# Fitting a nanobody to the helical surface of SdhE

A site that mixes exposed hydrocarbon with polar groups poses two problems at once. A binder must cover the greasy side chains closely while offering hydrogen bonds to the amides and backbone atoms it takes away from water. The target here, the FAD assembly factor SdhE from Thiotrichaceae, presented such a surface across its helices and adjoining loops. All structures and effects on binding were computed rather than measured.

Target sequence: MTEQQQAERLVRLRWACRRTLQALDRPLGNFLRDCFQSLDMGEQFAFERLLKSKDQEILDWLIGNRQPRDTGMCAIIEKVRQHHDNTAGE

Starting nanobody (VHH): EVQLLESGGGEVQPGGSLRLSCAASGFTVSDYLMSWYRQAPGKQREWVSHINSNGDISYAESVKGRFTISRDNAKNTLYLQMSSLRAEDTAVYYCARLRTGKRGFEMVWGQGTLVTVKP

The two are predicted to dock like this:
């Protein structure tokens, strides 16, 4: 992936992190900003799949009310949750 | 101390109506994302509706057009007006508050109120 292609991908992902459900903006946006580029390719794809889900589904996963069936999504949800907890609870 | 107290549950005929109330104490309901969830016997708890601090409202597809969420800031109370009730709406209904930001994700749950739609 070229430098230009990666920049365009990050712009699209930033837009995808902006949600109607306000509670999701910071957890998703901060994870994209701080963690996404350090993920391996499988993890990055899992995060992109996560962003295609409905807002209330994502929230339910983050609060632990439900779990995704996809193992990769479970792992990425836990990373998003942990990052949010670490940056929110200092 | 943060507390949520649901009321208004009961038995109703199909097609009937009920209004659920959630009296909140220890915080201001208009400052938070407030939600209704429900749990039918033997099923996972499912989201029904929410209203966020700026007043934006959303509903689960299964209840859209039949249920209306609202809040009364003077009474610090969340409501769920339910109409055109069906047997599948039978569940314990929970009020919930989501706190995000400084402390991560924190849900506060009420004790629930039972709604039974008789066949």
């Amino acid at each position: 992936m070229t430098e230009q292609q990666q920049a365009e991908r990050l712009v699209r992902l930033r837009w995808a992190c902006r949600r109607t459900l306000q509670a999701l903006d910071r957890p998703l946006g901060n994870f994209l900003r701080d963690c996404f580029q350090s993920l391996d390719m499988g993890e990055q794809f899992a995060f992109e799949r996560l962003l295609k889900s409905k807002d209330q589904e994502i929230l339910d996963w983050l609060i632990g009310n439900r779990q995704p069936r996809d193992t990769g999504m479970c792992a990425i949800i836990e990373k998003v949750r942990q990052h949010h907890d670490n940056t929110a609870g200092e | 101390e943060v507390q949520l107290l649901e009321s208004g549950g009961g038995e109703v005929q199909p097609g009937g109506s009920l209004r659920l109330s959630c009296a909140a104490s220890g915080f201001t309901v208009s400052d938070y994302l407030m939600s209704w969830y429900r749990q039918a016997p033997g099923k996972q708890r499912e989201w029904v509706s929410h209203i966020n601090s700026n007043g934006d409202i959303s509903y689960a597809e299964s209840v859209k057009g039949r249920f209306t969420i609202s809040r009364d800031n003077a009474k610090n109370t969340l409501y769920l007006q339910m109409s055109s009730l069906r047997a599948e709406d039978t569940a314990v209904y929970y009020c919930a508050r989501l706190r995000t930001g400084k402390r991560g994700f924190e849900m506060v749950w009420g004790q629930g109120t039972l709604v039974t739609v008789k066949p």

Numbering runs sequentially along each chain and follows no antibody scheme. Every replacement was made in the binder, and each variant was compared with the working design, the best sequence up to that point.

In the starting model, the binder's CDR3 loop laid Phe105 against target Pro27, Leu59, Leu62, Ile63 and His84, with Leu98 on target Leu59 and Met107 on target Ile63. Leu33 of CDR1 and His50 of CDR2 covered target Leu21. In the framework, Tyr37 hydrogen-bonded to target Gln56 and Asp60, Arg45 bonded to target Asn65 and Arg66, and Trp47 rested on target Gln56.

## The hydrophobic patch under CDR3

The first variant, S53D/G104D/F105V, greatly reduced predicted binding. Binder Ser53 had grazed target Gln22, and binder Gly104 had lain near target His84, Asp85 and Ala88. No reliable pose emerged. Shrinking the ring at 105 or bringing a carboxylate near target Asp85 could each have contributed.

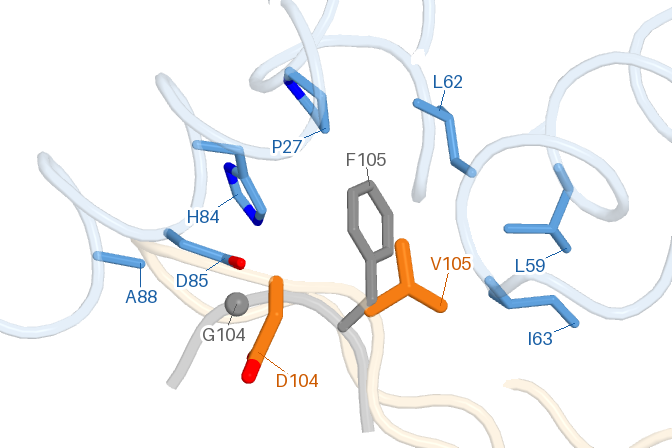
F105V and G104D laid onto the earlier pose near target Leu62, Ile63, His84 and Asp85, with old side chains gray, new ones orange and target residues blue. Here and below, any dashes link polar atoms that lie close in one sampled model; the discussion ignores those that don't recur across predictions.

N52K/N54D/F105L was predicted to be severely damaging. The two CDR2 asparagines had made only glancing contact around target Gln22, whereas Phe105 had been well seated. The variant could not be placed with confidence, so the effects of the new charges and the lost ring could not be separated.

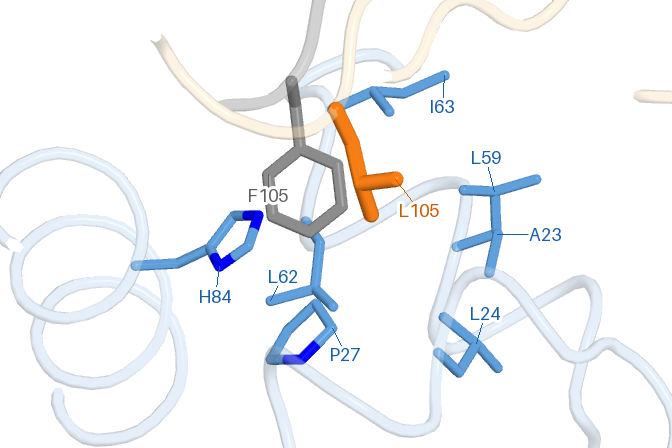
F105L among target Pro27, Leu59, Leu62, Ile63 and His84.

With F105A alone, predicted binding was sharply reduced. Alanine keeps only a methyl group where the ring had stretched from target Pro27 to Ile63. No dependable complex was obtained, plausibly because too much of the hydrophobic patch was left uncovered.

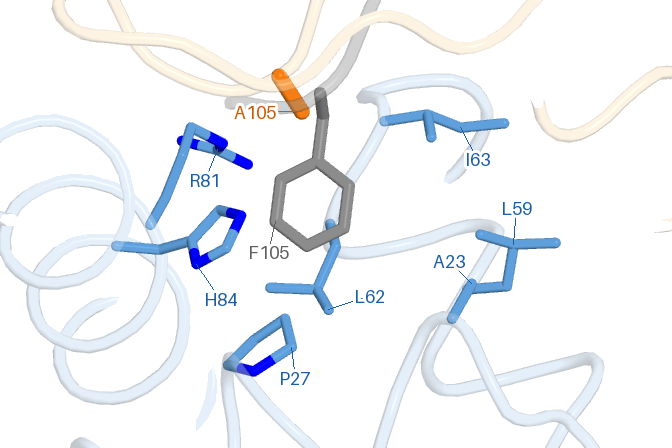
F105A with target Pro27, Leu62, Ile63 and His84.

The single replacement F105L was also predicted to be highly damaging, and its pose was uncertain. Leucine is hydrophobic but smaller than phenylalanine and not flat. The starting interface apparently had too little support elsewhere to absorb even this conservative change.

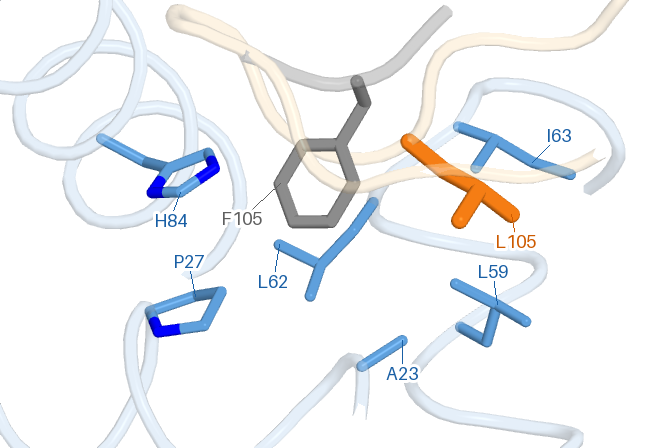
F105L on the earlier pose, beside target Pro27, Leu59, Leu62 and Ile63.

S53M/L98I/F105R reduced predicted binding by a wide margin. Arginine put a charge where the ring had met mostly hydrocarbon, and isoleucine moved the branch point of the side chain that had lain on target Leu59. Burying a charge is costly, but with no trustworthy pose and CDR2 also altered, that cause remained conjecture.

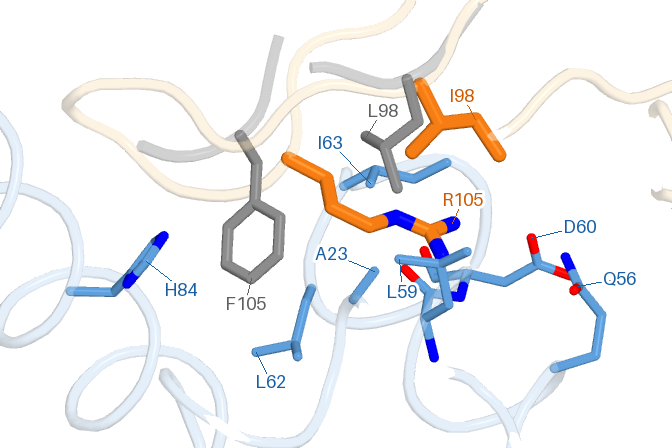
F105R and L98I overlaid on the earlier pose near target Leu59, Leu62 and Ile63.

For L98N/K102S/F105E, predicted binding was again much reduced. Binder Lys102 had only skimmed target Ala88 and Gly89, but Leu98 and Phe105 had both covered target Leu59. Making both polar probably weakened the hydrophobic contact, although no credible pose was available to show it.

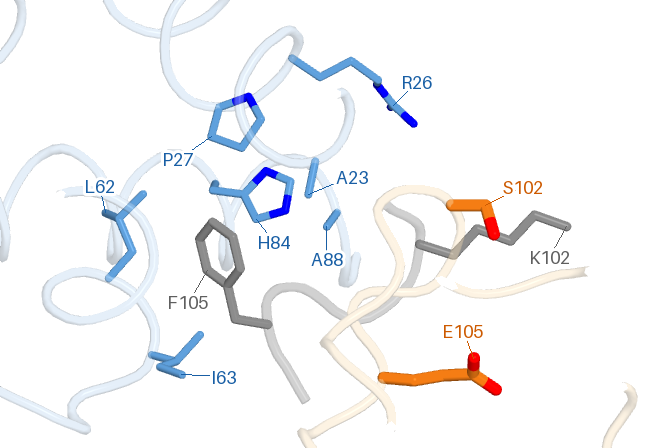
F105E and K102S on the earlier pose, with target Pro27, Ile63, His84 and Ala88.

N54K/L98I/F105Y was predicted to be strongly damaging. It kept an aromatic ring at 105, while adding a charge near target Gln22 and reshaping the side chain facing target Leu59. Its binding mode was unresolved, and no single replacement could be blamed.

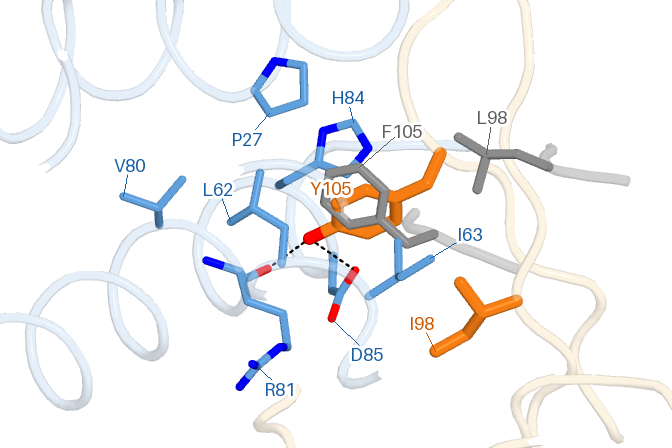
F105Y and L98I with target Leu62, Ile63, Arg81 and His84.

F105Y by itself greatly reduced predicted binding and left no convincing pose. Tyrosine adds just a hydroxyl to the ring, which suggested that the patch lacked either room or a hydrogen-bond partner for it.

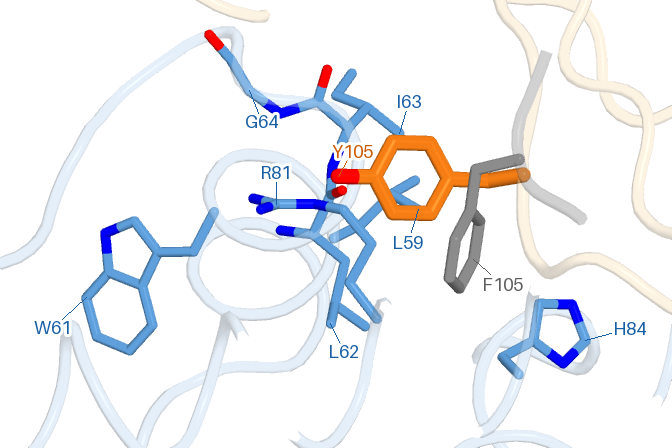
F105Y superimposed on the earlier pose near target Leu62, Ile63, Arg81 and His84.

## Around target Leu21 and Ile63

Predicted binding was heavily reduced by L33S/N54T/M107F. Binder Leu33 had covered target Leu21, which a small polar serine would do poorly, and flexible Met107 had lain on target Ile63, where a rigid ring might not fit. Either could have mattered, as could the CDR2 threonine, but the complex was too uncertain to tell.

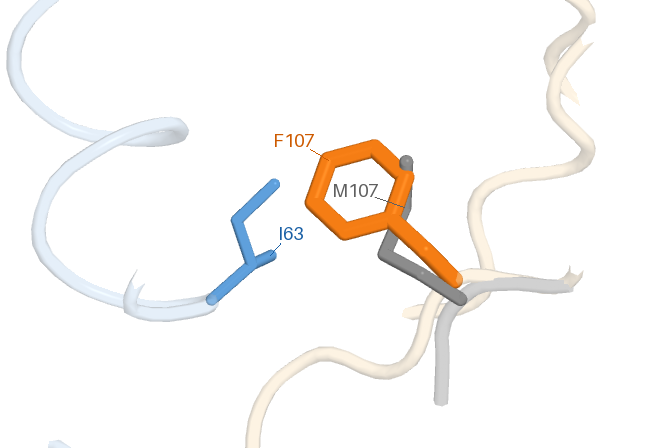
M107F on the earlier pose, next to target Ile63.

E106S greatly improved predicted binding and gave the new working design. Binder Glu106 had made no lasting target contact, and serine merely brushed target Ile63. Nearby in CDR3, however, Thr100 and Gly104 gained backbone hydrogen bonds to target His84 and Asp85, respectively. Removing the glutamate may have let the loop settle closer, so a residue with little contact of its own can still matter.

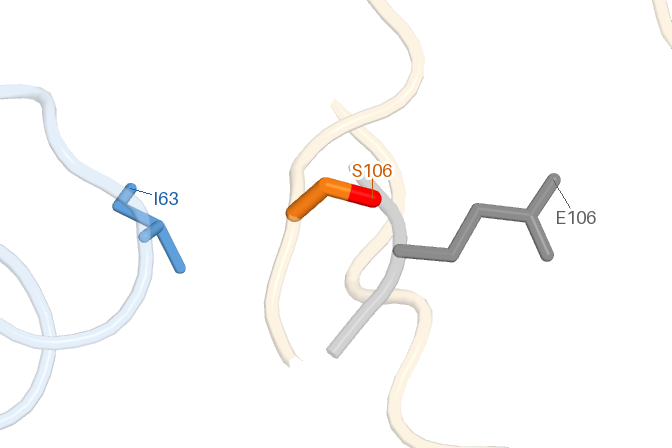
E106S beside target Ile63.

## The Thr20 to Ala23 stretch of the target and the neighbouring patch

N52Q/N54D/T100Q was predicted to be highly advantageous, and all three replacements joined Ser106 in the working design. Where Asn52 had scarcely reached the target, the longer Gln52 hydrogen-bonded to the backbone of target Thr20 and Gln22 and lay against Leu21. Binder Asp54 turned a faint contact with target Gln22 into a hydrogen bond. Binder Gln100 exchanged the bond to target His84 for packing and a backbone bond at target Ala23. The gain belonged to the set as a whole.

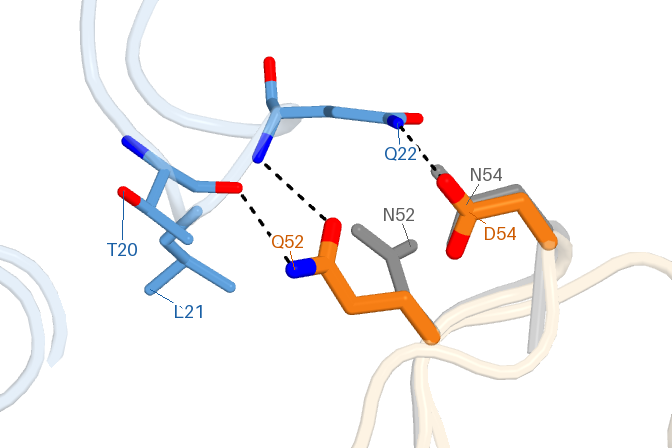
N52Q and N54D facing target Thr20, Leu21 and Gln22.

L33M/F105V/S106D reduced predicted binding. Met33 still covered target Leu21, and Asp106, like serine, only grazed target Ile63. Val105 kept target His84 but lost Pro27, Leu62 and Ile63, while binder Leu98 shifted from target Leu59 to Ala23 and binder Gln100 lost its packing there. Valine was probably too short, though the restored negative charge at 106 may also have cost something.

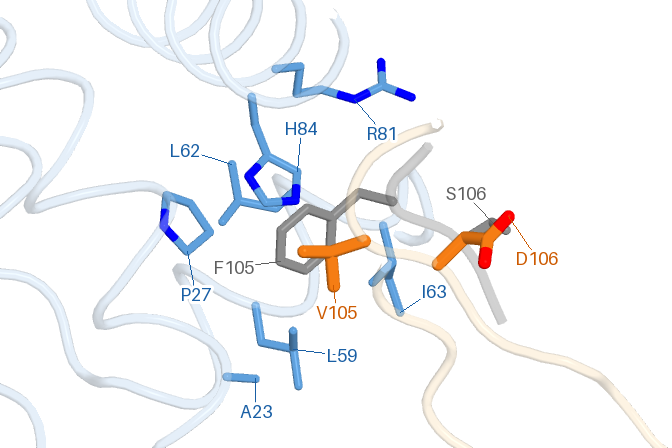
F105V and S106D near target Pro27, Leu62, Ile63 and His84.

The reversion Q52N was predicted to be very damaging. Asparagine has the same amide on a chain one methylene shorter, and it lost both the bonds to the target's Thr20 and Gln22 backbone and the packing against Leu21. This isolated Gln52 as a major contributor, most likely through its reach.

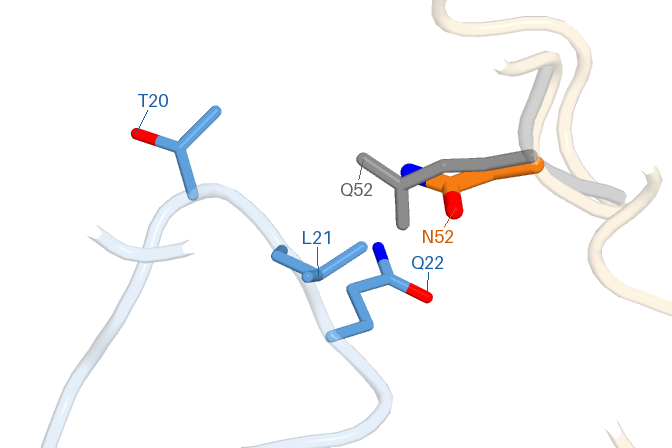
Q52N alongside target Thr20, Leu21 and Gln22.

In this background, F105L left predicted binding essentially unchanged, and Phe105 was retained. Leucine held target Pro27, Leu62 and His84 but not Ile63, and binder Leu98 and Gln100 lost their packing on target Leu59 and Ala23. The same replacement had been severely damaging in the starting model, so the improvements elsewhere had presumably made the ring less essential.

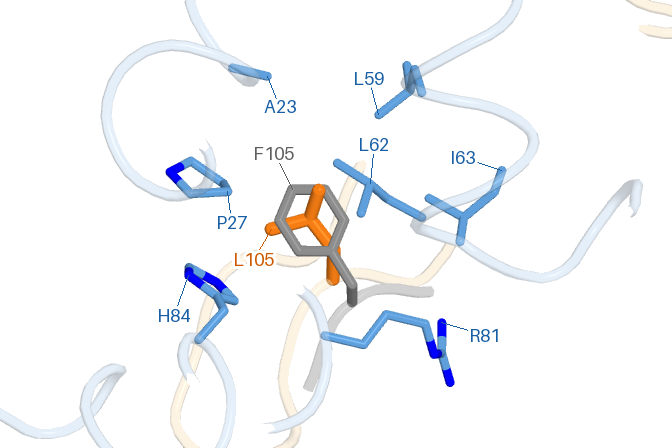
F105L surrounded by target Pro27, Leu62, Ile63 and His84.

D54T was predicted to be tolerated, without a gain that would carry it forward. Threonine gave up the hydrogen bond to target Gln22, while binder Gln100 gained a backbone bond to target His84. Either the two offset each other or the aspartate's bond was worth little.

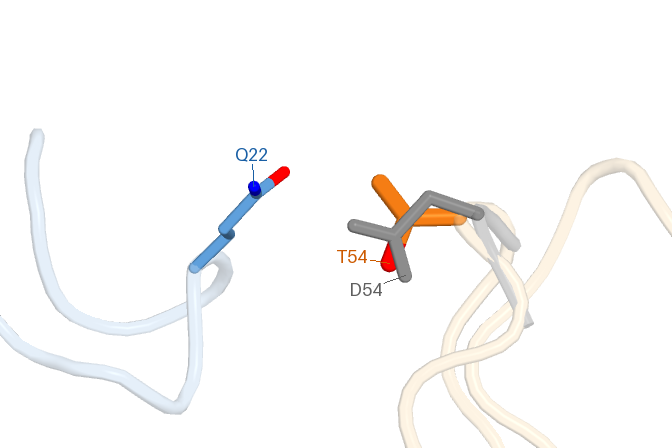
D54T next to target Gln22.

Predicted binding was about unchanged with D54G, and the working design kept Asp54. Glycine made no persistent contact, and nothing new compensated. The bond to target Gln22 therefore seemed dispensable, as hydrogen bonds often are where water can take their place.

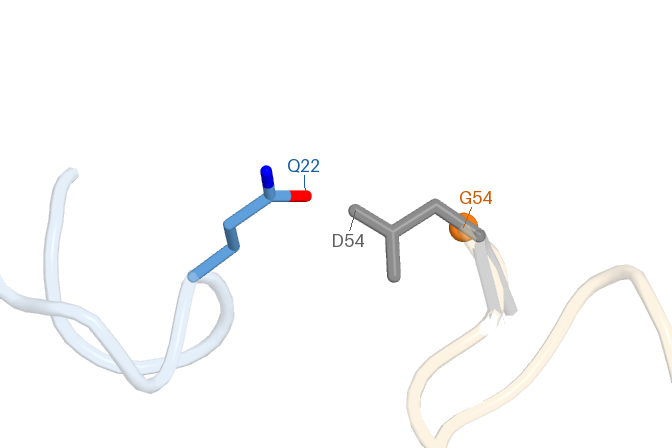
D54G near target Gln22.

D54L/L98I/G101R was predicted to be damaging. Leu54 lost the bond to target Gln22, Ile98 only skimmed the target Leu59 that leucine had covered, and Arg101 made little contact with target His84. New packing by binder Gln100 and Arg103 on target Arg26 and Asp85, and a backbone bond from binder Gly104 to target His84, did not compensate. Since position 54 had been permissive, the CDR3 replacements were the likelier causes.

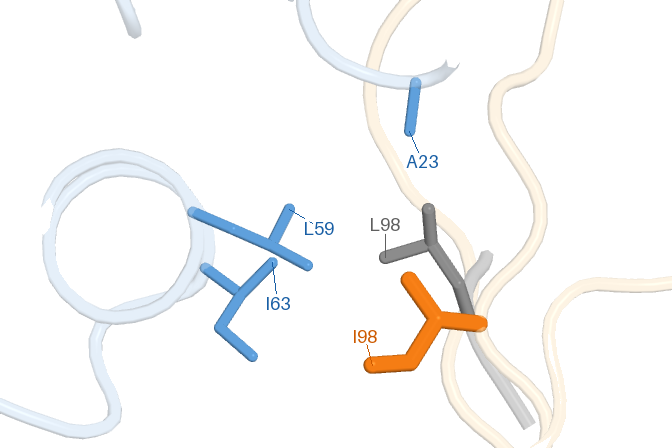
L98I with target Ala23, Leu59 and Ile63.

Q52V/F105N/S106K drastically reduced predicted binding, and no reliable pose was found. Valine cannot form the side-chain hydrogen bonds of Gln52, and asparagine is a poor match for target Pro27, Leu62 and Ile63. Two anchors were probably weakened together, with the lysine's part unknown.

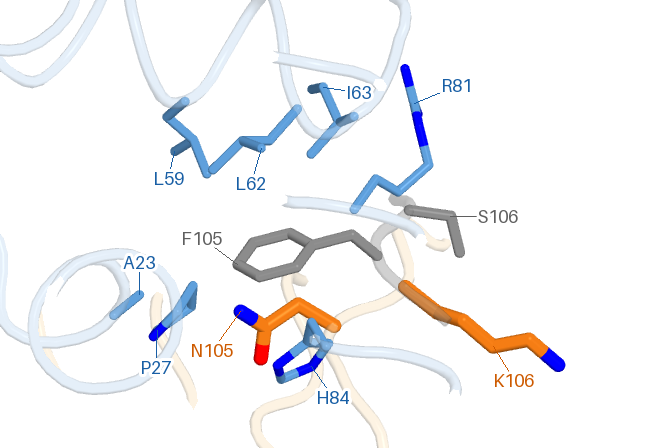
F105N and S106K placed on the earlier pose near target Pro27, Leu62, Ile63 and His84.

D54H/F105I/M107L was predicted to be tolerated but did not displace the working design. His54 both bonded to and rested against target Gln22, and Leu107 took over the contact with target Ile63. Ile105 covered target Pro27, Leu62 and His84, although binder Leu98 lost its hold on target Leu59. Each new side chain apparently preserved enough of its predecessor's role.

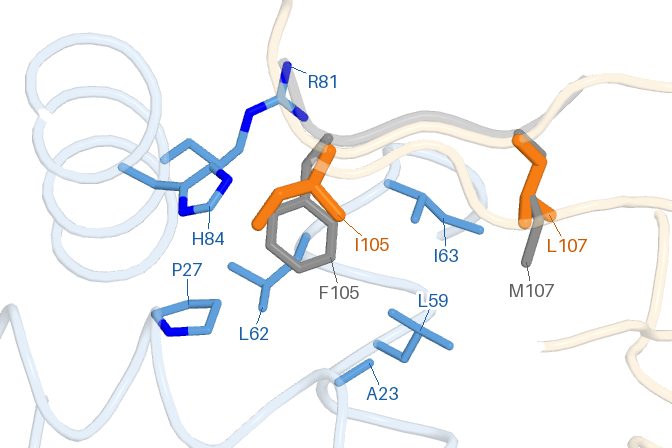
F105I and M107L against target Pro27, Leu62, Ile63 and His84.

## The whole interface

The best design overall was N52Q/N54D/T100Q/E106S, with greatly improved predicted binding over the start and a confidently modelled interface.

Final sequence: EVQLLESGGGEVQPGGSLRLSCAASGFTVSDYLMSWYRQAPGKQREWVSHIQSDGDISYAESVKGRFTISRDNAKNTLYLQMSSLRAEDTAVYYCARLRQGKRGFSMVWGQGTLVTVKP

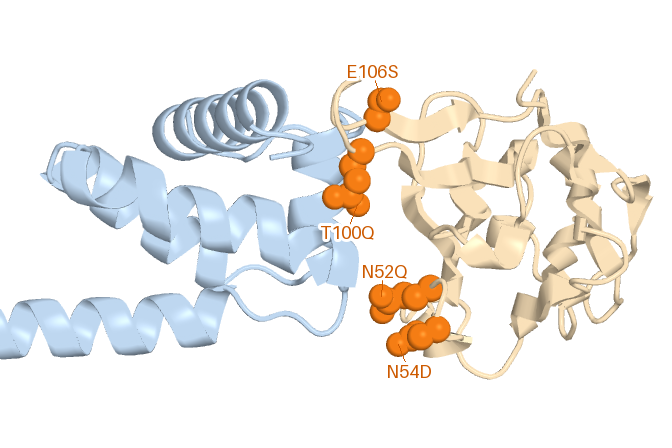
The final complex, with the target pale blue, the binder pale orange and side chains that differ from the start as orange spheres.

The predictions favored a binder anchored in two places. One was the target backbone at Thr20 and Gln22, which glutamine at binder position 52 could reach and asparagine could not. The other was the target patch of Pro27, Leu62, Ile63 and His84, which called for a large nonpolar side chain at binder position 105. Phenylalanine was the safest choice, with leucine, or isoleucine in a combined variant, tolerated in the improved design.

Around these anchors, the favored binder kept hydrophobic residues at 33, 98 and 107, Gln100 against target Ala23, and the contacts of Tyr37, Gln44, Arg45, Trp47 and His50, five positions that were never varied. Serine was much preferred to glutamate at 106, whereas position 54 accepted several kinds of side chain. The predictions argued against shortening Gln52 and against alanine or tyrosine at 105. On the weaker evidence of combined replacements, they also disfavored valine and polar or charged residues at 105, replacing Leu98, and returning a charge to 106.